# Designing a minibinder for a lipid-binding hydrolase

The target is a lipid-binding hydrolase from Marinilabiliales.

Target sequence: MKLKYIILLVFSMGLFASCDPNDTMDTPKTEFTGPGQFLQGEWFVTYTDANTGAVKATHSKISTFNTASNDKNMMWVDDDKNYWGLKSVVNCDPETNTFSGEDVDELYFGIKVNIKNGKVLPGAGTTAAGNVTDSIYMEIDYFDVKSDGTIQETNRIAAGVRRTGFLEDE

Starting binder: SRKMLPMVIDRQEAIKDNREIELRIIERDGELFLRVDVDGDEDEVPFRRYEEGDRTLYSARKGDIPVVLVQNDDGSFSVEELDV

This is the structural model for those sequences.
């Protein structure tokens, strides 16, 4: 009897490790190919003043990625604090490769932001080294609350190209 | 030959059981890795490749977070399981 339990335990441990958690969990689906996958990735952008065109930062990495719900019409936009700190959920449309959010929460500093006219254009970007990749564009309005309670609005354009992973493009 | 840096091929972030979980699937030198950050505690484990019938799959697990990928005929990946 004890030997049968030991054998069953070994088989159960093997089966358990490969099967049980998989069968009971909601699994997000991500397609690595197809139209909906252009919106997500890592990007290098240039920030400019939206009113004057002045360059504020170059070669600044940002990320777009899935939320926990795996909703194809939602994604994170995250600057990883490589600029002013932007981490917000936006609405997106993988059929048109567009994204936006009006008066959304920003999680690094707890402000409100707009992300407007967001878009990805497949094949429309070129790196400084001459590699063809996708382009990204968005307009960002930051609404900082000052210590006296007033709002300071700052407007930026972030535009650039998808990270290729080639060393010459880093 | 051209040098390639690690590429994030999928990423997800969630809050589960009052923990902030960030998950990345990373391709590095032709191998796949699962990177998980839980409340700032980052760890990385390799995917294990295996066959199931005609399908080539990759599996990794960190704690209670399983990930299973299937490799498509064109070499791309589809997520069979990813739950945070």
């Amino acid at each position: 009897m004890k030997l049968k339990y030991i054998i069953l335990l070994v088989f159960s441990m093997g089966l358990f490790a490969s099967c049980d958690p998989n069968d009971t969990m909601d699994t997000p689906k991500t397609e690595f190919t197809g139209p909906g996958q252009f919106l997500q990735g890592e990007w290098f952008v240039t920030y400019t003043d939206a009113n004057t065109g002045a360059v504020k930062a170059t070669h600044s990495k940002i990320s777009t990625f899935n939320t926990a719900s795996n909703d194809k019409n939602m994604m994170w936009v995250d600057d990883d604090k490589n600029y002013w700190g932007l981490k917000s959920v936006v609405n997106c449309d993988p059929e048109t490769n567009t994204f936006s959010g009006e008066d959304v929460d920003e999680l690094y500093f707890g402000i409100k932001v707009n992300i407007k006219n967001g878009k990805v254009l497949p094949g429309a970007g070129t790196t400084a080294a001459g590699n063809v990749t996708d382009s990204i564009y968005m307009e960002i309005d930051y609404f900082d609350v000052k210590s006296d309670g007033t709002i300071q609005e700052t407007n930026r354009i972030a535009a650039g190209v998808r990270r290729t992973g080639f060393l010459e493009d880093e | 030959s051209r040098k390639m840096l690690p590429m994030v091929i999928d990423r997800q972030e969630a809050i589960k059981d009052n923990r902030e979980i960030e998950l990345r699937i990373i391709e590095r030198d032709g191998e796949l890795f699962l990177r998980v950050d839980v409340d700032g505690d980052e760890d990385e484990v390799p995917f294990r490749r295996y066959e199931e019938g005609d399908r080539t799959l990759y599996s990794a697990r960190k704690g209670d977070i399983p990930v299973v990928l299937v490799q498509n005929d064109d070499g791309s990946f589809s997520v069979e399981e990813l739950d945070v």

Every structure and outcome here is a computed prediction, and none has been measured.

## The binder's first strand and its surroundings

Is the L5M+M7F+E13R+A14S variant predicted to be a stronger binder than the starting design? No, weaker, so the start remains our working design. Binder L5 and M7 originally lie along the target's C-terminal stretch, A14 rests on target A68, and E13 forms a salt bridge with target K87. The variant cannot be placed reliably. Arginine may be repelled by that lysine, but this step isolates no mutation.

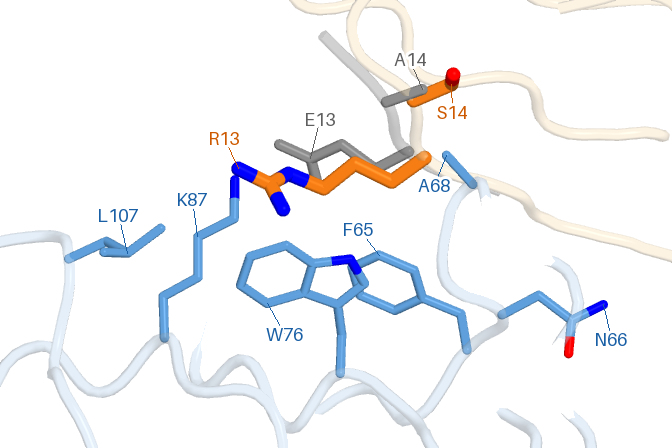
E13R+A14S near target A68, W76 and K87, with old side chains gray, new ones orange and target residues blue. Here and below, any dashes link polar atoms that lie close in one sampled model; the description keeps to bonds found in a majority of the models.

Is E27R+S76T expected to enhance affinity or reduce it? It is expected to enhance it greatly, and this becomes the working design. In the binder's second strand, R27 grazes target P28, where glutamate had no steady partner. In its eighth, position 76 trades a light touch on target F32 and T33 for one on E31. The binder shifts, and its E13 gains a backbone hydrogen bond to target W76. These modest changes hardly explain so large a gain.

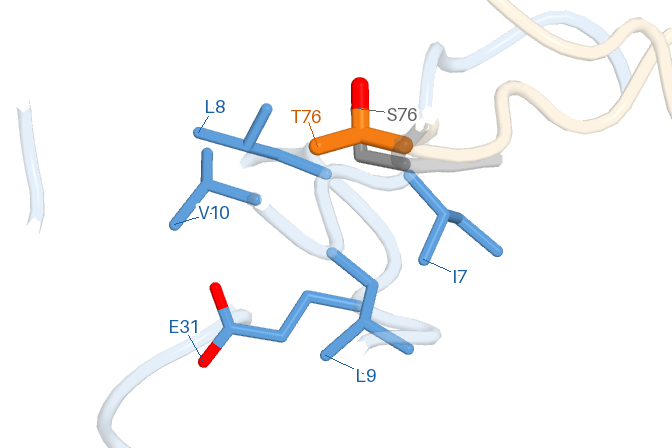
S76T with target V10 and E31.

Would F47K+F77Y+S78R be a predicted gain or a loss for binding? A loss, so we set it aside. Binder F77 lay against target F32 and paired backbones with E31; tyrosine meets target T30 instead. Binder position 78 loses its faint touch on target T33, while loop position 47 has no steady contact either way. The first strand also gives up contacts with target F32, N66 and A68, perhaps outweighing a new salt bridge from binder R11 to target D80.

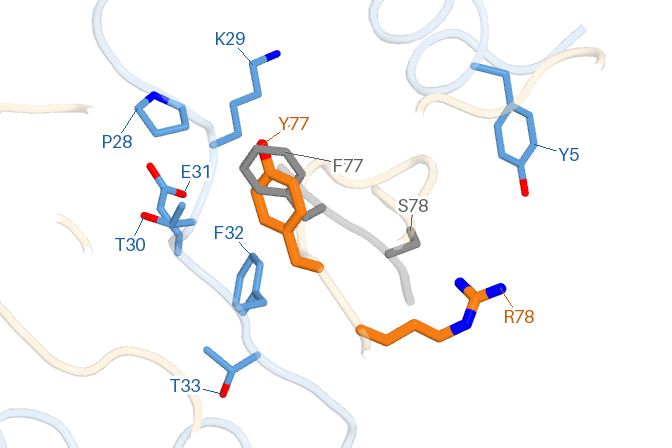
F77Y+S78R beside target P28 through T33.

How does M4F+R11K+I25T+L82F fare in the prediction against the working design? It fares far worse and is dropped. Binder M4 had nestled against target P28, G165 and F166, and R11 had lain on target F65 while forming a salt bridge with D78. Binder I25 only brushed target F32, and L82 had no steady partner. With no trustworthy placement for the variant, we can only suspect that a rigid ring and a shorter cation replace methionine and arginine poorly.

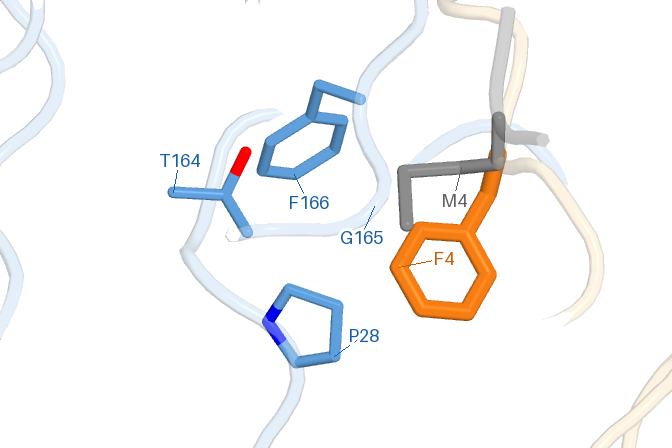
M4F with target P28, G165 and F166.

We need predicted binding at least as good as the working design's, so does E13M+Q71L+S78R clear that bar? Yes, and surpasses it; all three mutations carry forward. Binder E13 paired with target K87 but sat near the like charge of D78. Methionine removes that conflict and lies against target F65, W76 and K87, plausibly a better match for aromatic rings and lysine's hydrocarbon stem. Binder L71 makes no steady contact and R78 only skims target F32 and T33, so M13 is the likeliest contributor, though it is not tested alone.

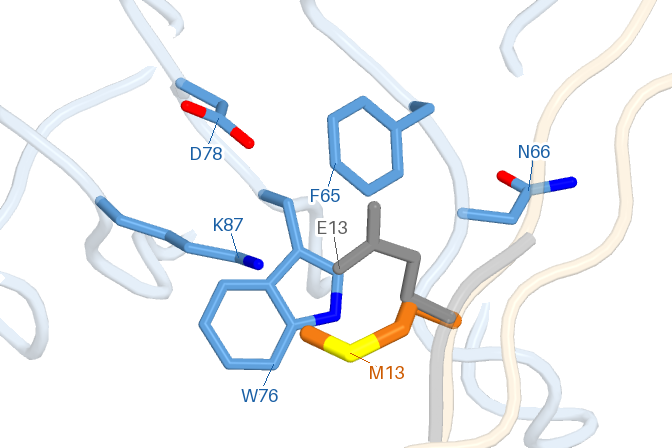
E13M among target F65, W76, D78 and K87.

Is V8D+M13R+A14T modelled as a stronger binder than the working design? No, much weaker, and we discard it. Binder V8 had touched target E42, so aspartate could put two acids together. Arginine would bring positive charge toward target K87, where M13 had fitted, and threonine adds bulk near target A68. These are inferences, since this variant, like the earlier one containing R13, has no dependable pose.

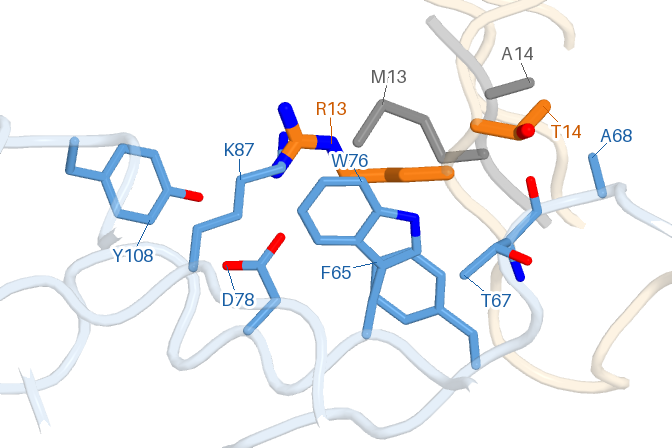
M13R+A14T near target F65, A68, W76 and K87.

## The binder's N-terminal loop and eighth strand

Should we expect K3R+L5Y+M7E to raise affinity or lower it? To lower it sharply, so the working design stands. Binder K3 and L5 had paired backbones with target L167 and G165 respectively, while M7 covered target R163, T164 and G165. No convincing complex emerges for the variant. A bulky tyrosine or a partly buried glutamate might upset this close fit, even with a target arginine nearby.

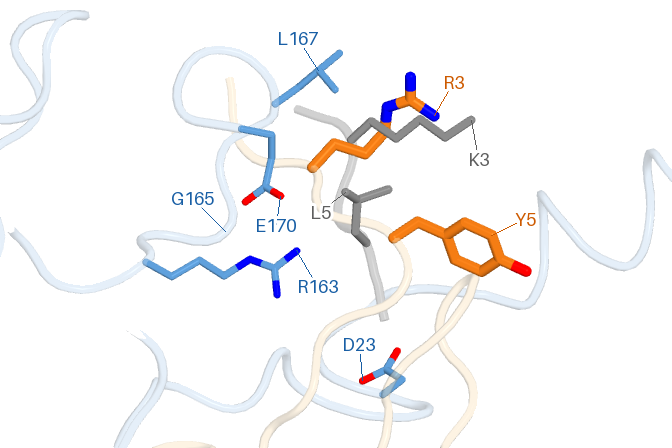
K3R+L5Y beside target G165, L167 and E170.

Would R2L+D29G+F77Y come out as a computed gain or a loss? A loss, and it is left behind. Binder R2 had a hydrogen bond to target N131, a salt bridge to E168 and packing against F166; leucine, with no polar group, merely grazes F166. Binder Y77 only brushes target M25 and F32, giving up the backbone bond that F77 now makes with target T33. Binder loop position 29 has no steady contact, so the other mutations are the likelier causes.

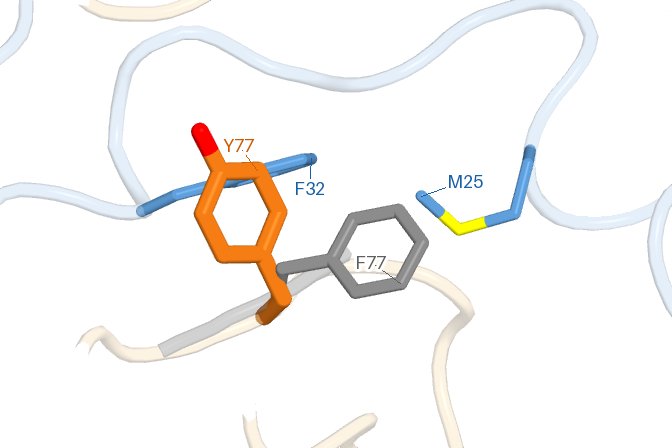
F77Y with target M25 and F32.

How is M4R+Q12W+F77Y predicted to fare against the target? Better than the working design, which it replaces. Binder R4 keeps methionine's packing on target G165 and F166, adding a salt bridge to E31 and a hydrogen bond to the T164 backbone. Binder W12 stays against target N66 and exchanges packing on A68 for a hydrogen bond to N70.

Binder Y77 now settles on target M25 and bonds to the D26 backbone. Binder L32 and F47 also gather around target M25, while contacts with target L167 fall away. F77Y appeared in two losing steps, so its value may depend on the accompanying mutations and pose.

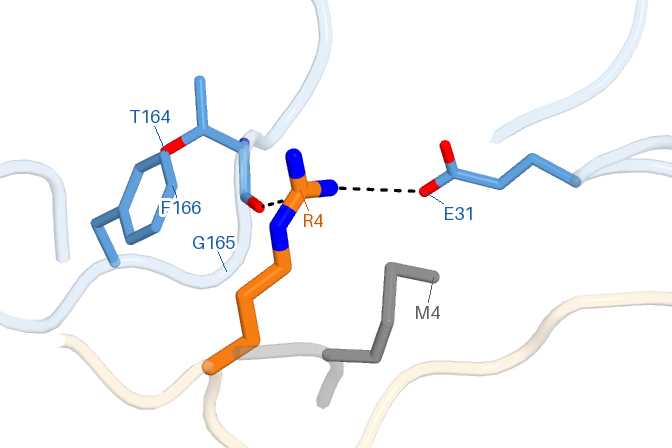
M4R with target E31, T164, G165 and F166.

Does R2D+M7Q+Y58L+G75Y at least match the working design's predicted binding? No, it falls far short and is dropped. Aspartate loses all of binder R2's contacts, perhaps repelled by target E168. Binder Q7 bonds to the target T164 backbone but packs less widely than methionine. In the sixth strand, binder L58 loses tyrosine's hold on target M25 and D26, while Y75 only skims target K29. Separate patches suffer together, so we cannot assign the blame.

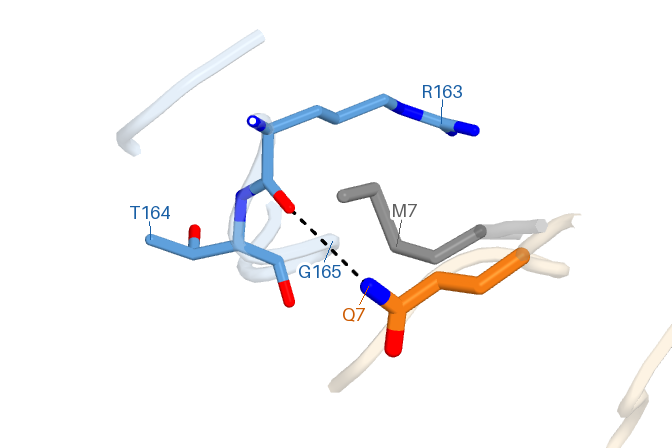
M7Q beside target R163, T164 and G165.

## The strand pairing and the target's loop around M25

Is L5N+R11W+W12Q+P46I predicted to bind more strongly than the working design? No, far more weakly, so nothing carries forward. Binder W11 preserves backbone pairing with target N66 and packing on F65, but cannot replace arginine's salt bridges to target D78 and D80. Binder Q12 loses the bond to target N70, N5 adds one to target E170, and position 46 remains without steady contact. The lost charge pairing is a plausible cause, alongside reduced packing on target M25 and P28.

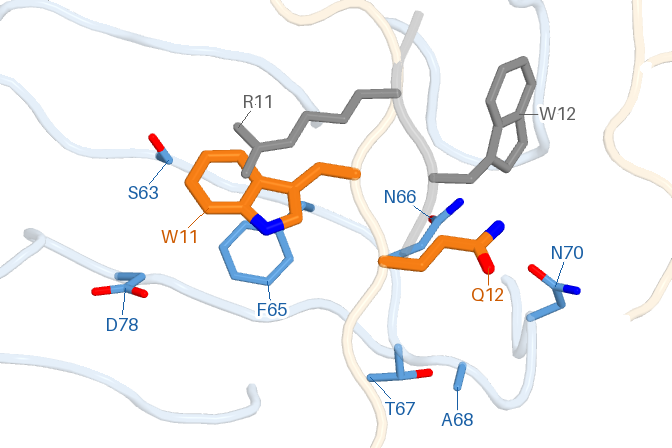
R11W+W12Q near target F65, N66, N70 and D78.

Is M7L+F47L+Y77F expected to enhance affinity or reduce it? It is expected to reduce it greatly, and we keep the working design. Binder L7 touches the same target residues as methionine. But L47 loses phenylalanine's packing on target D23, T24 and M25, and F77 loses tyrosine's contacts with target M25 and D26. Binder L32 disengages too. Conservative-looking mutations, including the removal of a hydroxyl, seem enough together to loosen this target loop.

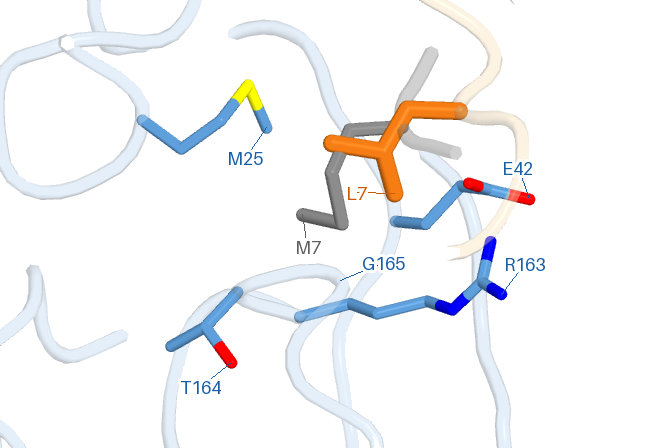
M7L with target R163, T164 and G165.

Would W12N+F47H+Y77W be a gain or a loss for modelled binding? A large loss, so it is discarded. Binder N12 finds hydrogen bonds to the backbone of target T67 and A68, but H47 has no steady contact, and W77 leaves target M25 and D26 for glancing contacts elsewhere. Binder R11 and M13 also lose their backbone pairing with the target, suggesting that the new bonds come at the expense of the strand's alignment.

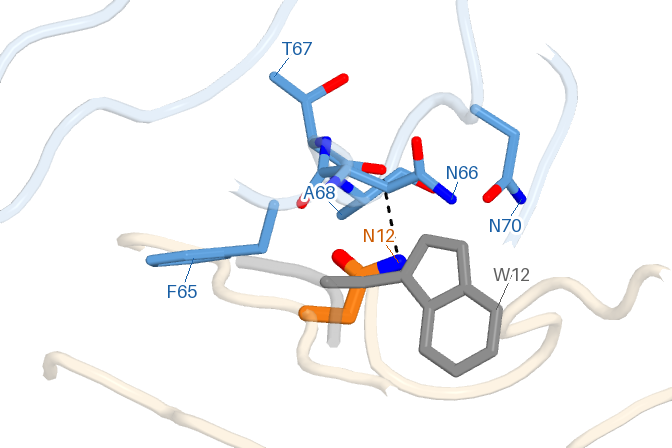
W12N beside target N66, T67, A68 and N70.

How does D10Q+N18D+E22D+F47K fare in the calculation, compared with the working design? It fares better, and we adopt all four mutations. Binder K47 keeps contact with target M25 and adds hydrogen bonds to N22 and D23, some through its own backbone. Binder D22 no longer sits near the like charge of target D78, and binder D18 has no steady partner. The gains apparently outweigh binder Q10's loss of aspartate's bonds to target T33, G34 and N66. F47K found no partner in the third step; it may help only once this target loop lies alongside.

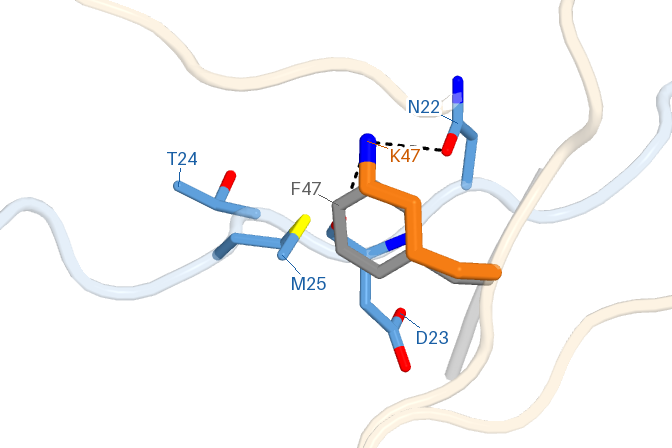
F47K with target N22, D23, T24 and M25.

With the working design's predicted binding as the bar, does G40D+K62Y+V70A clear it? No, it falls short and is set aside. These binder positions, in a loop and the sixth and seventh strands, make no steady target contact before or after. The shifted binder even gains contacts with target T24, M25 and T33, so the contacts do not explain this result.

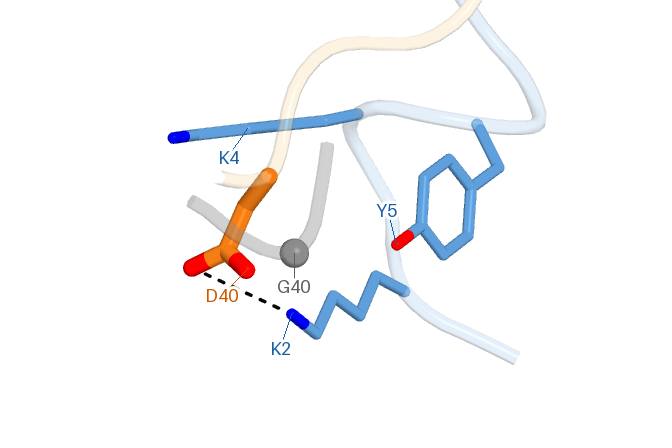
G40D with target K2, K4 and Y5.

## The whole interface

The best design comes from the fourteenth step and is predicted to bind far better than the start. It carries M4R+D10Q+Q12W+E13M+N18D+E22D+E27R+F47K+Q71L+S76T+F77Y+S78R.

Final binder: SRKRLPMVIQRWMAIKDDREIDLRIIRRDGELFLRVDVDGDEDEVPKRRYEEGDRTLYSARKGDIPVVLVLNDDGTYRVEELDV

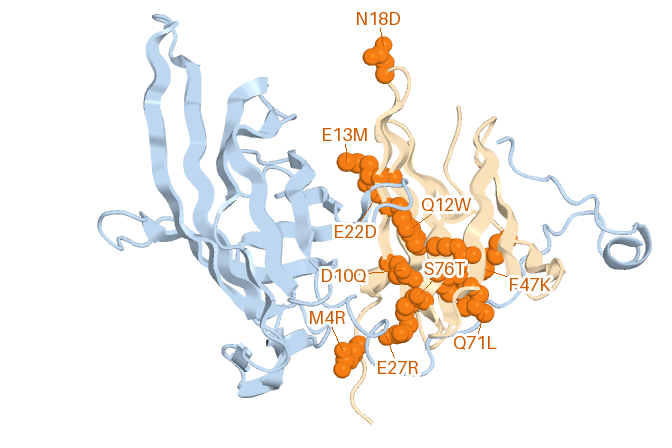
The final complex, with the target pale blue, the binder pale orange and side chains that differ from the start as orange spheres.

So what does this target want? The predictions favor a binder strand whose positions 11 and 13 pair backbones with target N66 and A68. They favor arginine at 11 for target D78, tryptophan at 12 against target N66, and an uncharged, flexible methionine at 13 against target F65, W76 and K87, leaving binder E20 to pair with that lysine.

Along the target's C-terminal stretch, they favor arginines at binder positions 2 and 4, which combine packing with polar bonds, and hydrophobic leucine and methionine at 5 and 7. Around target M25, they favor nonpolar binder I25 and L32, tyrosines at 58 and 77 that both pack and bond to the target backbone, and a hydrogen-bonding lysine at 47.

The variants predicted to bind worse suggest avoiding acids at binder positions 2, 7 and 8, arginine at 13, and replacement of R2 or R11. Once the target's M25 loop is engaged, they also argue against replacing either tyrosine or putting leucine or histidine at 47. Every step changes several residues, so each preference is an inference from combinations.